Mutating a minibinder against prephenate dehydratase

The target was prephenate dehydratase from Lactobacillaceae, an enzyme of phenylalanine biosynthesis. Its binding site spread across strands, helices and nearby loops, offering both nonpolar side chains and exposed backbone.

The target sequence, which may be one domain of the enzyme: MKLHTLGPAETDSAAAAAQYCQTHPALQVAYHPSFEELYAHLTKYRGDQLLVPAAYQSPAGLSWGQLHYRYLAALTLVDGFLYELAPLILAELPTRANQRAYVHPANADLLRQLIPTAEICLCPSKITAADQFLADGRYVITSQAALPAHLPLRIHQRWTVPMLWSVYLIN

The starting minibinder, 64 residues long: VRRRRLLSEDEAAELVRLPQRRFVRAQIENLQYILDRFPESFGDNPDTFRRILSELREILASLS

The predicted pose of the binder on its target:
């Protein structure tokens, strides 16, 4: 029996899935490139489980609650748990000669208020934001684990975010 | 234009609490919505989710 969720192994979904599987030894984690693809192909995974964070919003703007309703026949909600996301940081490389700031849209207003001179560059994920920041950025909001430990970073803020994780049986 | 004064550590921390509150509130709203509208979709486990809802409300209060 597999527990399907968003990959790769470095994501918050992978960490939450790994913790859940520690107390559910019959489950093995399976990674996917998006929840959108998982929802579109649920029949491929009948008899397996699906792990989705309650703050998920699809690219079409559907919330977790709306997707719960849409897939009532295909999914049974069998468990839930709280598991914090990896700590987030607002980090700076002061040696960069630009003002580019990489951030997921959910945190763009926060970054703008904390660093008013930042040129906001929206990224689809925290990992993409970290990659772009490492390539050419001055500021980033991303998970602390996504950045090399030896960079001469200035850390402006660090925080955690609680998350509800839903476990579905795929009918 | 730059701000006339730098944010204090407390002011910056309060700014960080804003998206935390929004994020927790969205989860509460989504969970409340499905508990109210689709109680049968929880099988034998609605009490697990009612307890989680209570925990999220406590977390939201602690972020105010």
């Amino acid at each position: 029996m597999k527990l399907h969720t968003l990959g790769p192994a470095e994501t918050d979904s992978a960490a939450a899935a790994a913790q859940y599987c520690q107390t559910h030894p019959a489950l093995q984690v399976a990674y996917h490139p998006s929840f959108e693809e998982l929802y579109a192909h649920l029949t491929k995974y009948r008899g397996d489980q699906l792990l989705v964070p309650a703050a998920y919003q699809s690219p079409a703007g559907l919330s977790w609650g709306q997707l719960h309703y849409r897939y009532l026949a295909a999914l049974t909600l069998v468990d839930g748990f709280l598991y914090e996301l990896a700590p987030l940081i607002l980090a700076e490389l002061p040696t960069r000669a630009n003002q580019r700031a990489y951030v997921h849209p959910a945190n763009a207003d926060l970054l703008r208020q904390l660093i008013p001179t930042a040129e906001i560059c929206l990224c689809p994920s925290k990992i993409t934001a970290a990659d772009q920041f490492l390539a050419d950025g001055r500021y980033v909001i991303t998970s602390q684990a996504a950045l090399p430990a030896h960079l001469p970073l200035r850390i402006h803020q660090r925080w955690t975010v609680p998350m509800l994780w839903s476990v579905y049986l795929i009918n | 234009v730059r701000r006339r004064r730098l944010l204090s550590e407390d002011e910056a921390a309060e700014l960080v609490r804003l998206p935390q509150r929004r994020f927790v509130r969205a989860q509460i709203e989504n969970l409340q919505y499905i508990l109210d509208r689709f109680p049968e979709s929880f099988g034998d486990n609605p009490d697990t989710f009612r307890r989680i809802l209570s925990e999220l409300r406590e977390i939201l209060a602690s972020l105010s």

Every structure and binding effect described here was computed, and none was measured. Each candidate was made from the best design so far, called the parent, and compared with it. A mutation was carried forward only when its candidate became the new parent.

1. The first candidate changed Phe38 to His in the loop between the binder's helices, where the phenyl ring lay against the target's His68, Tyr69 and Leu72. The mutation was predicted to impair binding. Histidine kept only the contact with Tyr69, which suggested that a smaller, more polar ring covered this patch less well.

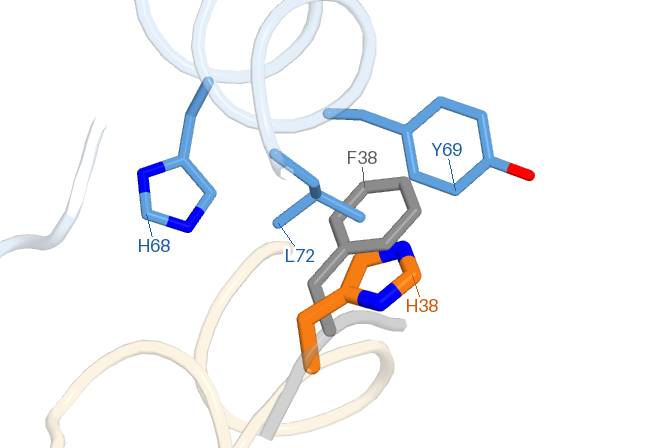
Phe38 to His, with the old side chain in gray, the new one in orange and the target's His68, Tyr69 and Leu72 in blue. The close-ups each come from a single predicted structure, whose polar contacts are dashed; the text goes by what most predictions agree on, which may be fewer bonds.

2. In the same loop, Phe42 to Leu replaced a ring that rested on the target's Leu77. Predicted binding was essentially unchanged. Leucine only grazed Leu77, while the binder's Phe38 lost contact with the target's His68 and the binder's Ser41 lost its backbone hydrogen bond to Leu77. The contacts did not explain why these losses were tolerated.

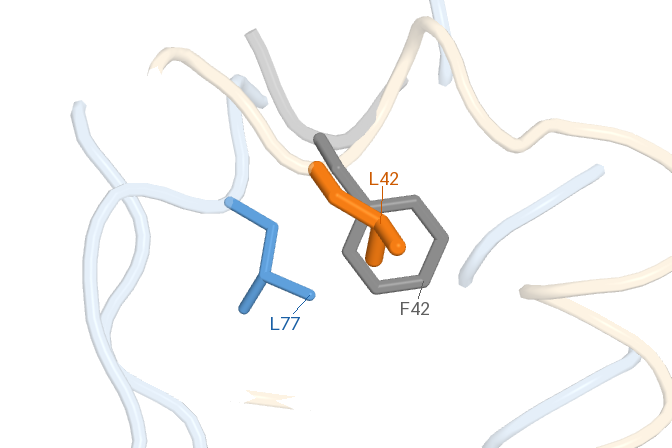
Phe42 to Leu beside the target's Leu77.

3. Glu55 to Phe altered a residue in the binder's second helix that touched the target's Leu82. This was computed to be unfavorable. Phenylalanine still met Leu82, and the binder's Asn30 gained a hydrogen bond to the backbone of the target's Ala54. The ring found no new partner, so it may have offered nothing to offset the loss of a charged, well-solvated side chain.

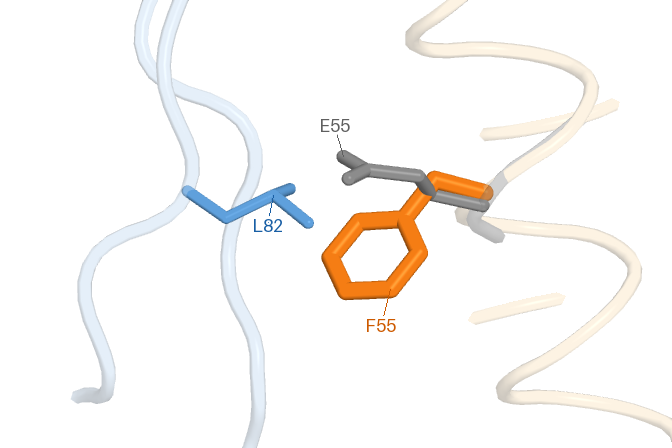
Glu55 to Phe next to the target's Leu82.

4. Ile34, in the binder's first helix, sat against the target's Trp64, Gly65 and His68. Changing Ile34 to Ala was predicted to destabilize the complex. Alanine made only faint contact with His68, and the binder's Phe38 also lost its hold on that residue. A methyl group was probably too small to cover the surface that isoleucine had buried.

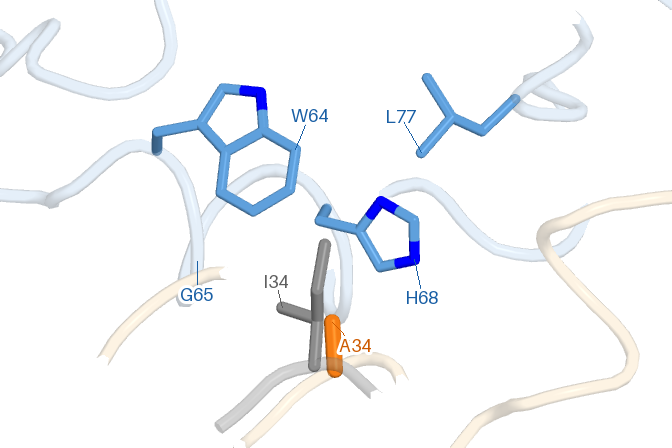
Ile34 to Ala among the target's Trp64, Gly65, His68 and Leu77.

5. Gln27 to Trp changed a first-helix residue that contacted the target's Ala54 and Met163 and hydrogen-bonded to the backbone of Pro162 and Leu164. The substitution was predicted to impair binding. Tryptophan touched all of these residues and bonded to the Ala54 backbone, but the original hydrogen bonds were gone and neighboring contacts shifted. A glutamine amide can both donate and accept hydrogen bonds, which likely suited this strand better than a bulky indole that can only donate.

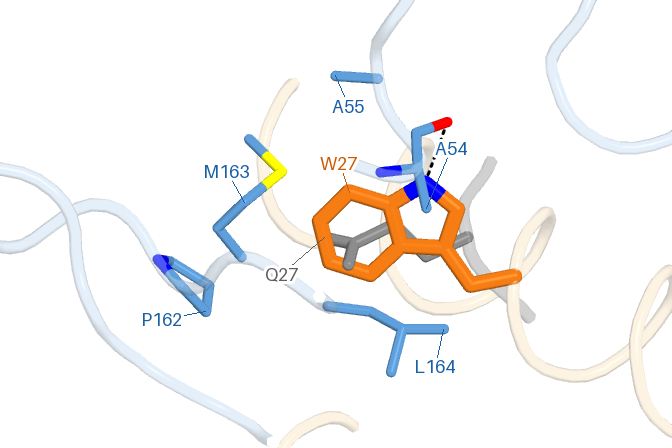
Gln27 to Trp with the target's Ala54, Ala55, Pro162, Met163 and Leu164.

6. Late in the second helix, Ile59 to Pro replaced a side chain that leaned on the target's Pro162. The computed effect was unfavorable. That contact survived, but the binder's Ile52 parted from the target's Leu82, and the binder's Gln20 traded its hydrogen bond to the target's Thr160 for contact with Val161. Proline lacks a backbone amide hydrogen and may have distorted the helix.

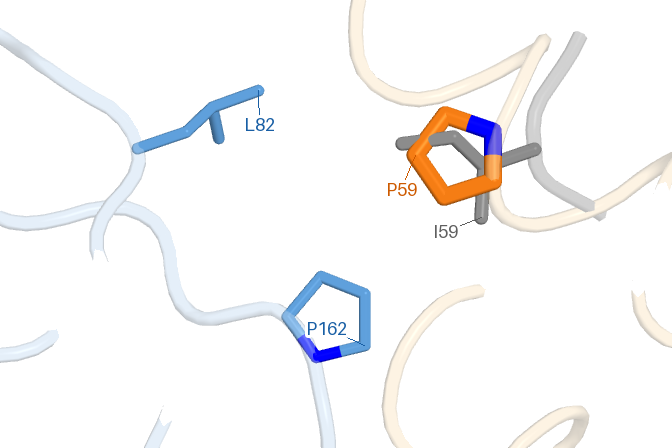
Ile59 to Pro near the target's Leu82 and Pro162.

7. Leu15 to Val shortened a first-helix side chain that met the target's Gln113 and Leu114. The candidate was predicted to bind about as well as the parent. Valine reached the same residues, so a smaller nonpolar group appeared sufficient.

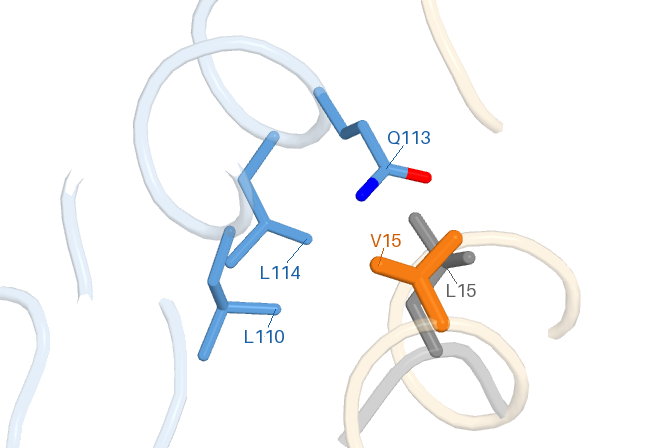
Leu15 to Val alongside the target's Leu110, Gln113 and Leu114.

8. Nearby in that helix, Ala12 to His changed a residue that only brushed the target's Leu114 and Gln157. It was predicted to destabilize the complex severely. Histidine engaged those residues no more closely, although the binder's Leu15 and Gln20 gained contacts with the target's Leu110 and Thr160, respectively. The contacts did not account for so large a penalty, but there may have been too little room for a ring.

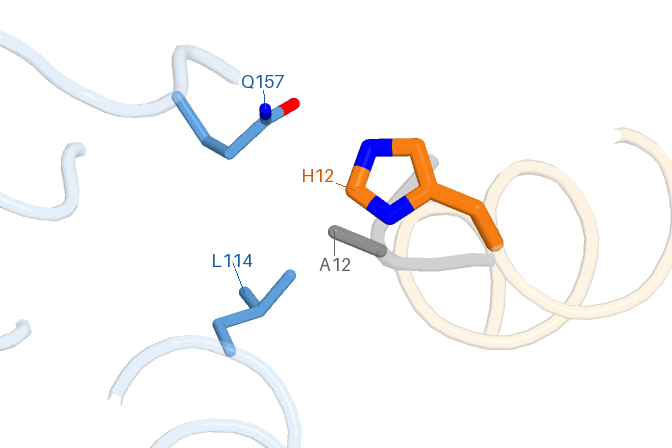
Ala12 to His beside the target's Leu114 and Gln157.

9. Ala12 to Ser added a hydroxyl at the same position, on the fringe of the target's Leu114 and Gln157. This was computed to be roughly neutral. Serine settled against Gln157, and its small size probably let it fit much as alanine had.

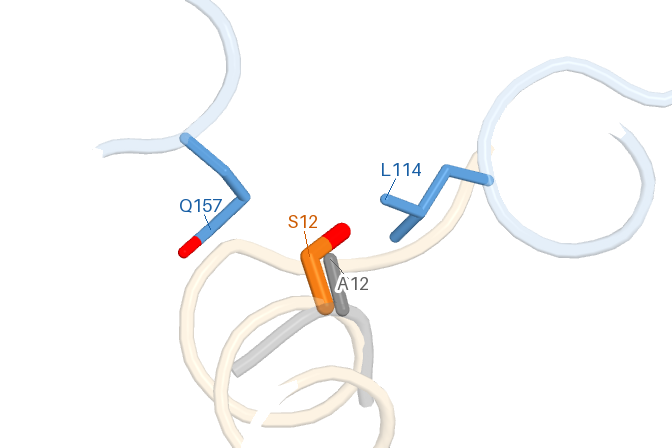
Ala12 to Ser beside the target's Leu114 and Gln157.

10. Ser41 to Ala removed a hydroxyl from the binder's connecting loop. Serine had touched and hydrogen-bonded to the target's His68, while its backbone bonded to that of the target's Leu77. The mutation was predicted to impair binding. Alanine preserved everything except the hydrogen bond to His68, making that bond the likely source of the difference.

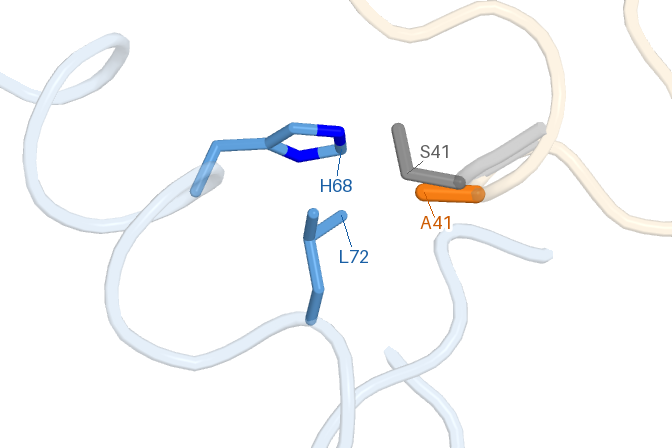
Ser41 to Ala with the target's His68 and Leu72.

11. Near the binder's N terminus, Arg2 to Pro replaced a loop residue in glancing contact with the target's Thr117. Predicted binding stayed about level. Proline had no consistent partner on the target, and the position seemed to contribute little with either side chain.

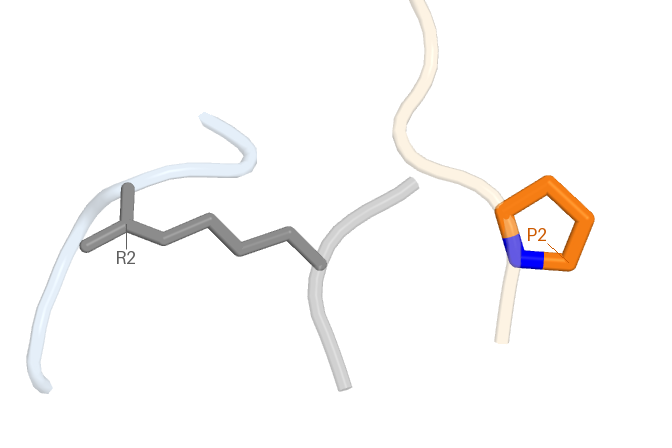
Arg2 to Pro, with the old binder laid onto the new pose and no target residue near enough to draw.

12. Ala12 to Trp put an indole where the methyl group had skimmed the target's Leu114 and Gln157. The change was computed to be strongly unfavorable. Tryptophan found no stable contact with the target, and the binder's Leu15 lost touch with Leu114. Together with the histidine and serine results, this pointed to a size limit at position 12.

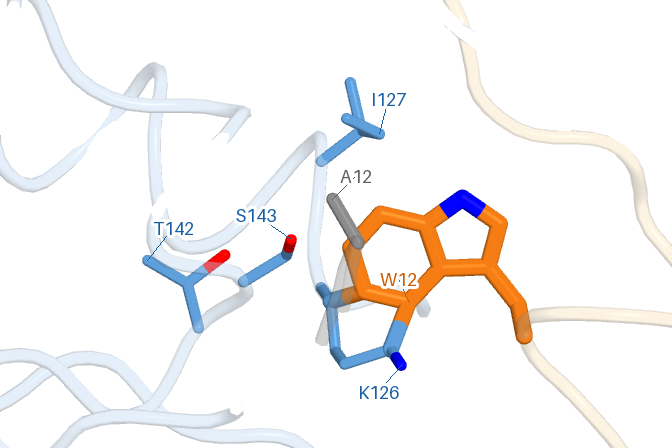
Ala12 to Trp, with the old binder laid onto the new pose and the target's Lys126, Ile127, Thr142 and Ser143 drawn.

13. Pro19 to Met changed a first-helix residue that had no lasting contact with the target. The mutation was predicted to improve binding, and this candidate became the parent. Methionine only lightly touched the target's Leu110, which the binder's Leu15 now reached as well. Removing a proline may have let the helix sit better, though the longer nonpolar side chain could also have helped.

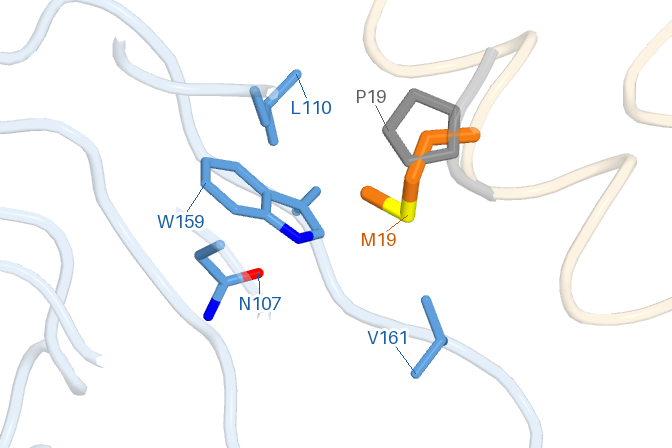
Pro19 to Met among the target's Asn107, Leu110, Trp159 and Val161.

14. With Met19 in place, Phe49 to Tyr added a hydroxyl to a second-helix ring that lay over the target's Leu77, Asp79 and Gly80. This was predicted to destabilize the complex. Tyrosine kept those contacts and added hydrogen bonds to the backbone of Asp79 and Gly80, so the contacts alone did not explain the result. Perhaps the new bonds failed to repay the cost of stripping water from the hydroxyl.

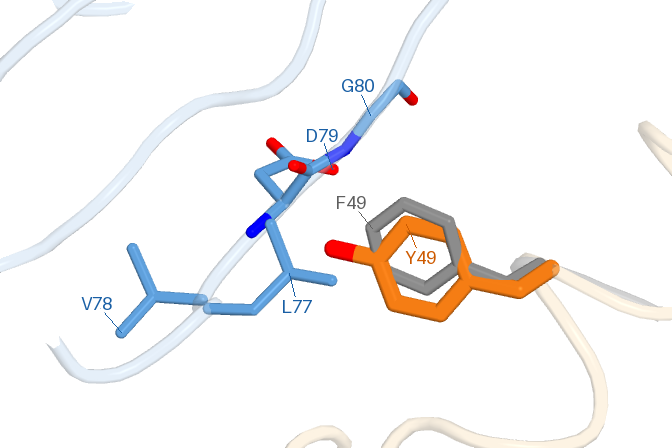
Phe49 to Tyr with the target's Leu77, Val78, Asp79 and Gly80.

15. Ile34 to Leu rearranged the side chain facing the target's Trp64, Gly65 and His68. Little changed in computed binding. Leucine held the same partners, with some reshuffling of contacts elsewhere. Set beside the alanine result, this suggested that nonpolar bulk mattered more here than the exact branching.

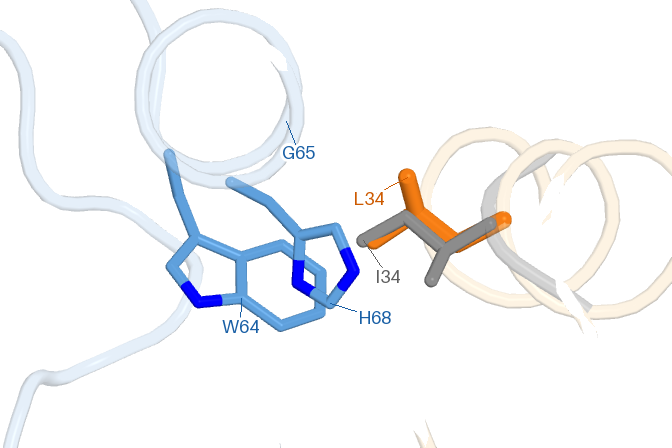
Ile34 to Leu against the target's Trp64, Gly65 and His68.

16. In the first helix, Val16 to Ile enlarged a residue that contacted the target's Gln157 and Trp159. The predicted effect was negligible. Isoleucine met the same residues, and its extra carbon apparently buried little additional surface.

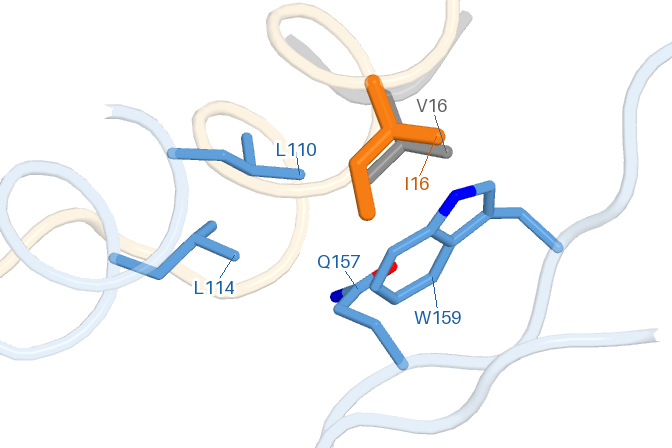
Val16 to Ile near the target's Leu110, Leu114, Gln157 and Trp159.

17. Phe38 to His came up again, now in the Met19 parent, where phenylalanine still spanned the target's His68, Tyr69 and Leu72. It was computed to be unfavorable here too. Histidine again retained only Tyr69, and the binder's Gln27, Leu31 and Ile34 lost contact with the target's Ala54, Trp64 and Gly65, respectively. The repeat supported the idea that this patch preferred a larger, nonpolar ring.

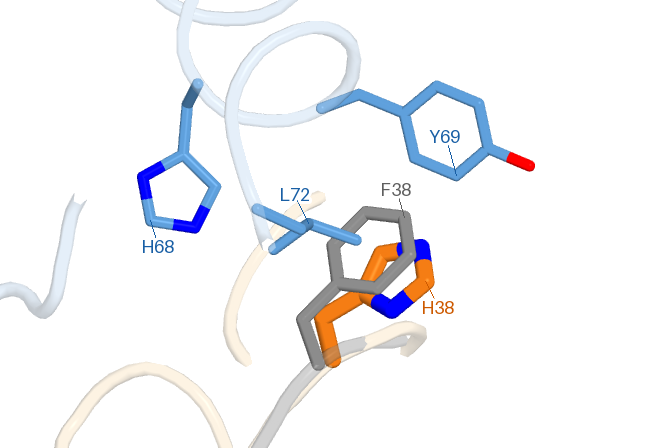
Phe38 to His with the target's His68, Tyr69 and Leu72.

18. Glu55 to Tyr replaced the second-helix glutamate that rested against the target's Leu82. The mutation was predicted to impair binding. Tyrosine kept that contact and added none, leaving no obvious structural cause. Since phenylalanine had fared similarly, either losing the charge or adding an aromatic ring may have been responsible.

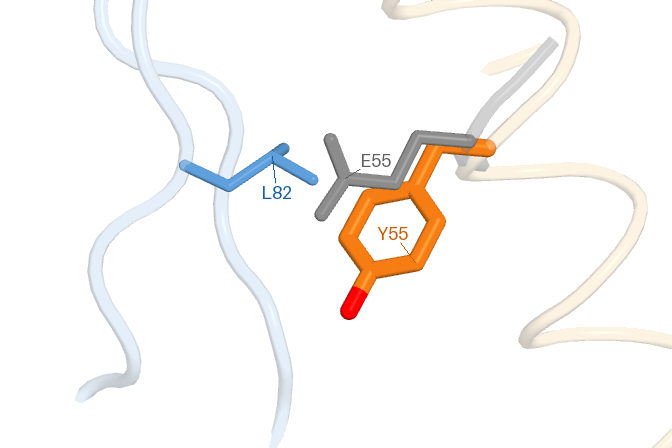
Glu55 to Tyr next to the target's Leu82.

19. Asn30 to Gln lengthened a first-helix amide side chain that lay against the target's Trp64. The change was predicted to stabilize the complex, and the candidate became the parent. Glutamine stayed on Trp64 and formed hydrogen bonds to the target's Ser63 and the backbone of Gly65, although the binder's Gln27 lost contact with the target's Ala54. The extra methylene probably brought the amide within reach of its new partners.

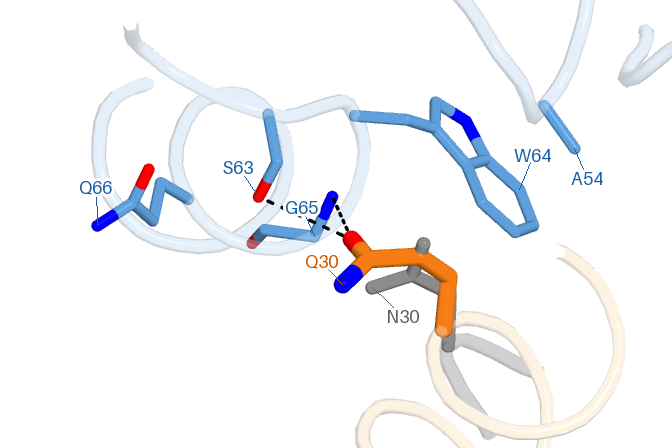
Asn30 to Gln among the target's Ala54, Ser63, Trp64, Gly65 and Gln66.

The best design overall carried Pro19 to Met and Asn30 to Gln. It was predicted to bind better than the starting minibinder, and its interface was modelled with confidence. In that model, the binder's Met19 rested against the target's Trp159.

The final sequence: VRRRRLLSEDEAAELVRLMQRRFVRAQIEQLQYILDRFPESFGDNPDTFRRILSELREILASLS

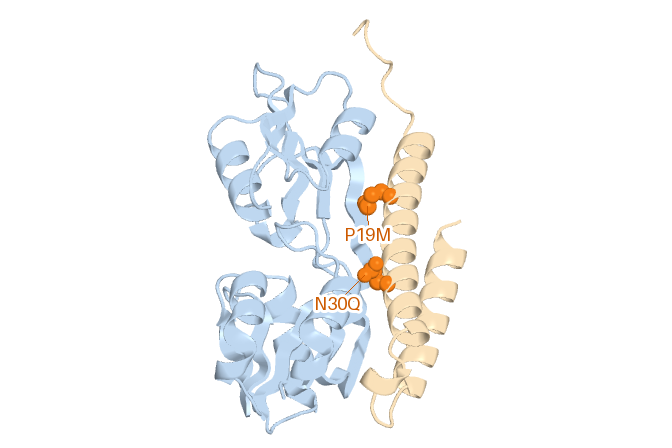
The whole final complex, with the target in pale blue, the binder in pale orange and the side chains that differ from the start as orange spheres.

The predictions favored a binder that combined broad nonpolar coverage with well-placed hydrogen bonds. On the binder's first helix, they favored Gln27 for the backbone of the target's Pro162 and Leu164, and Gln30 for the target's Ser63 and Gly65. Position 34 called for an aliphatic side chain the size of isoleucine or leucine, and methionine was preferred to proline at 19. Positions 15 and 16 tolerated conservative nonpolar swaps. The binder's Gln20, Phe23, Val24 and Leu31 also lined the interface, but were never varied.

In the binder's connecting loop, the predictions favored Phe38 against the target's His68, Tyr69 and Leu72, and a serine at 41 to hydrogen-bond with that histidine. Position 42 accepted either phenylalanine or leucine. On the second helix, they favored keeping Phe49, Glu55 and Ile59, while the untested Ile52 and Leu56 covered the target's Leu82.

The changes to avoid, according to the predictions, were bulky rings at binder position 12 above all, followed by aromatics at 27 or 55, more polar rings at 38 or 49, alanine at 34 or 41, and proline at 59. Extra hydrogen bonds were no guarantee of better predicted binding: they accompanied a gain when an existing amide was extended at 30, and a loss when a hydroxyl was added to the nonpolar ring at 49.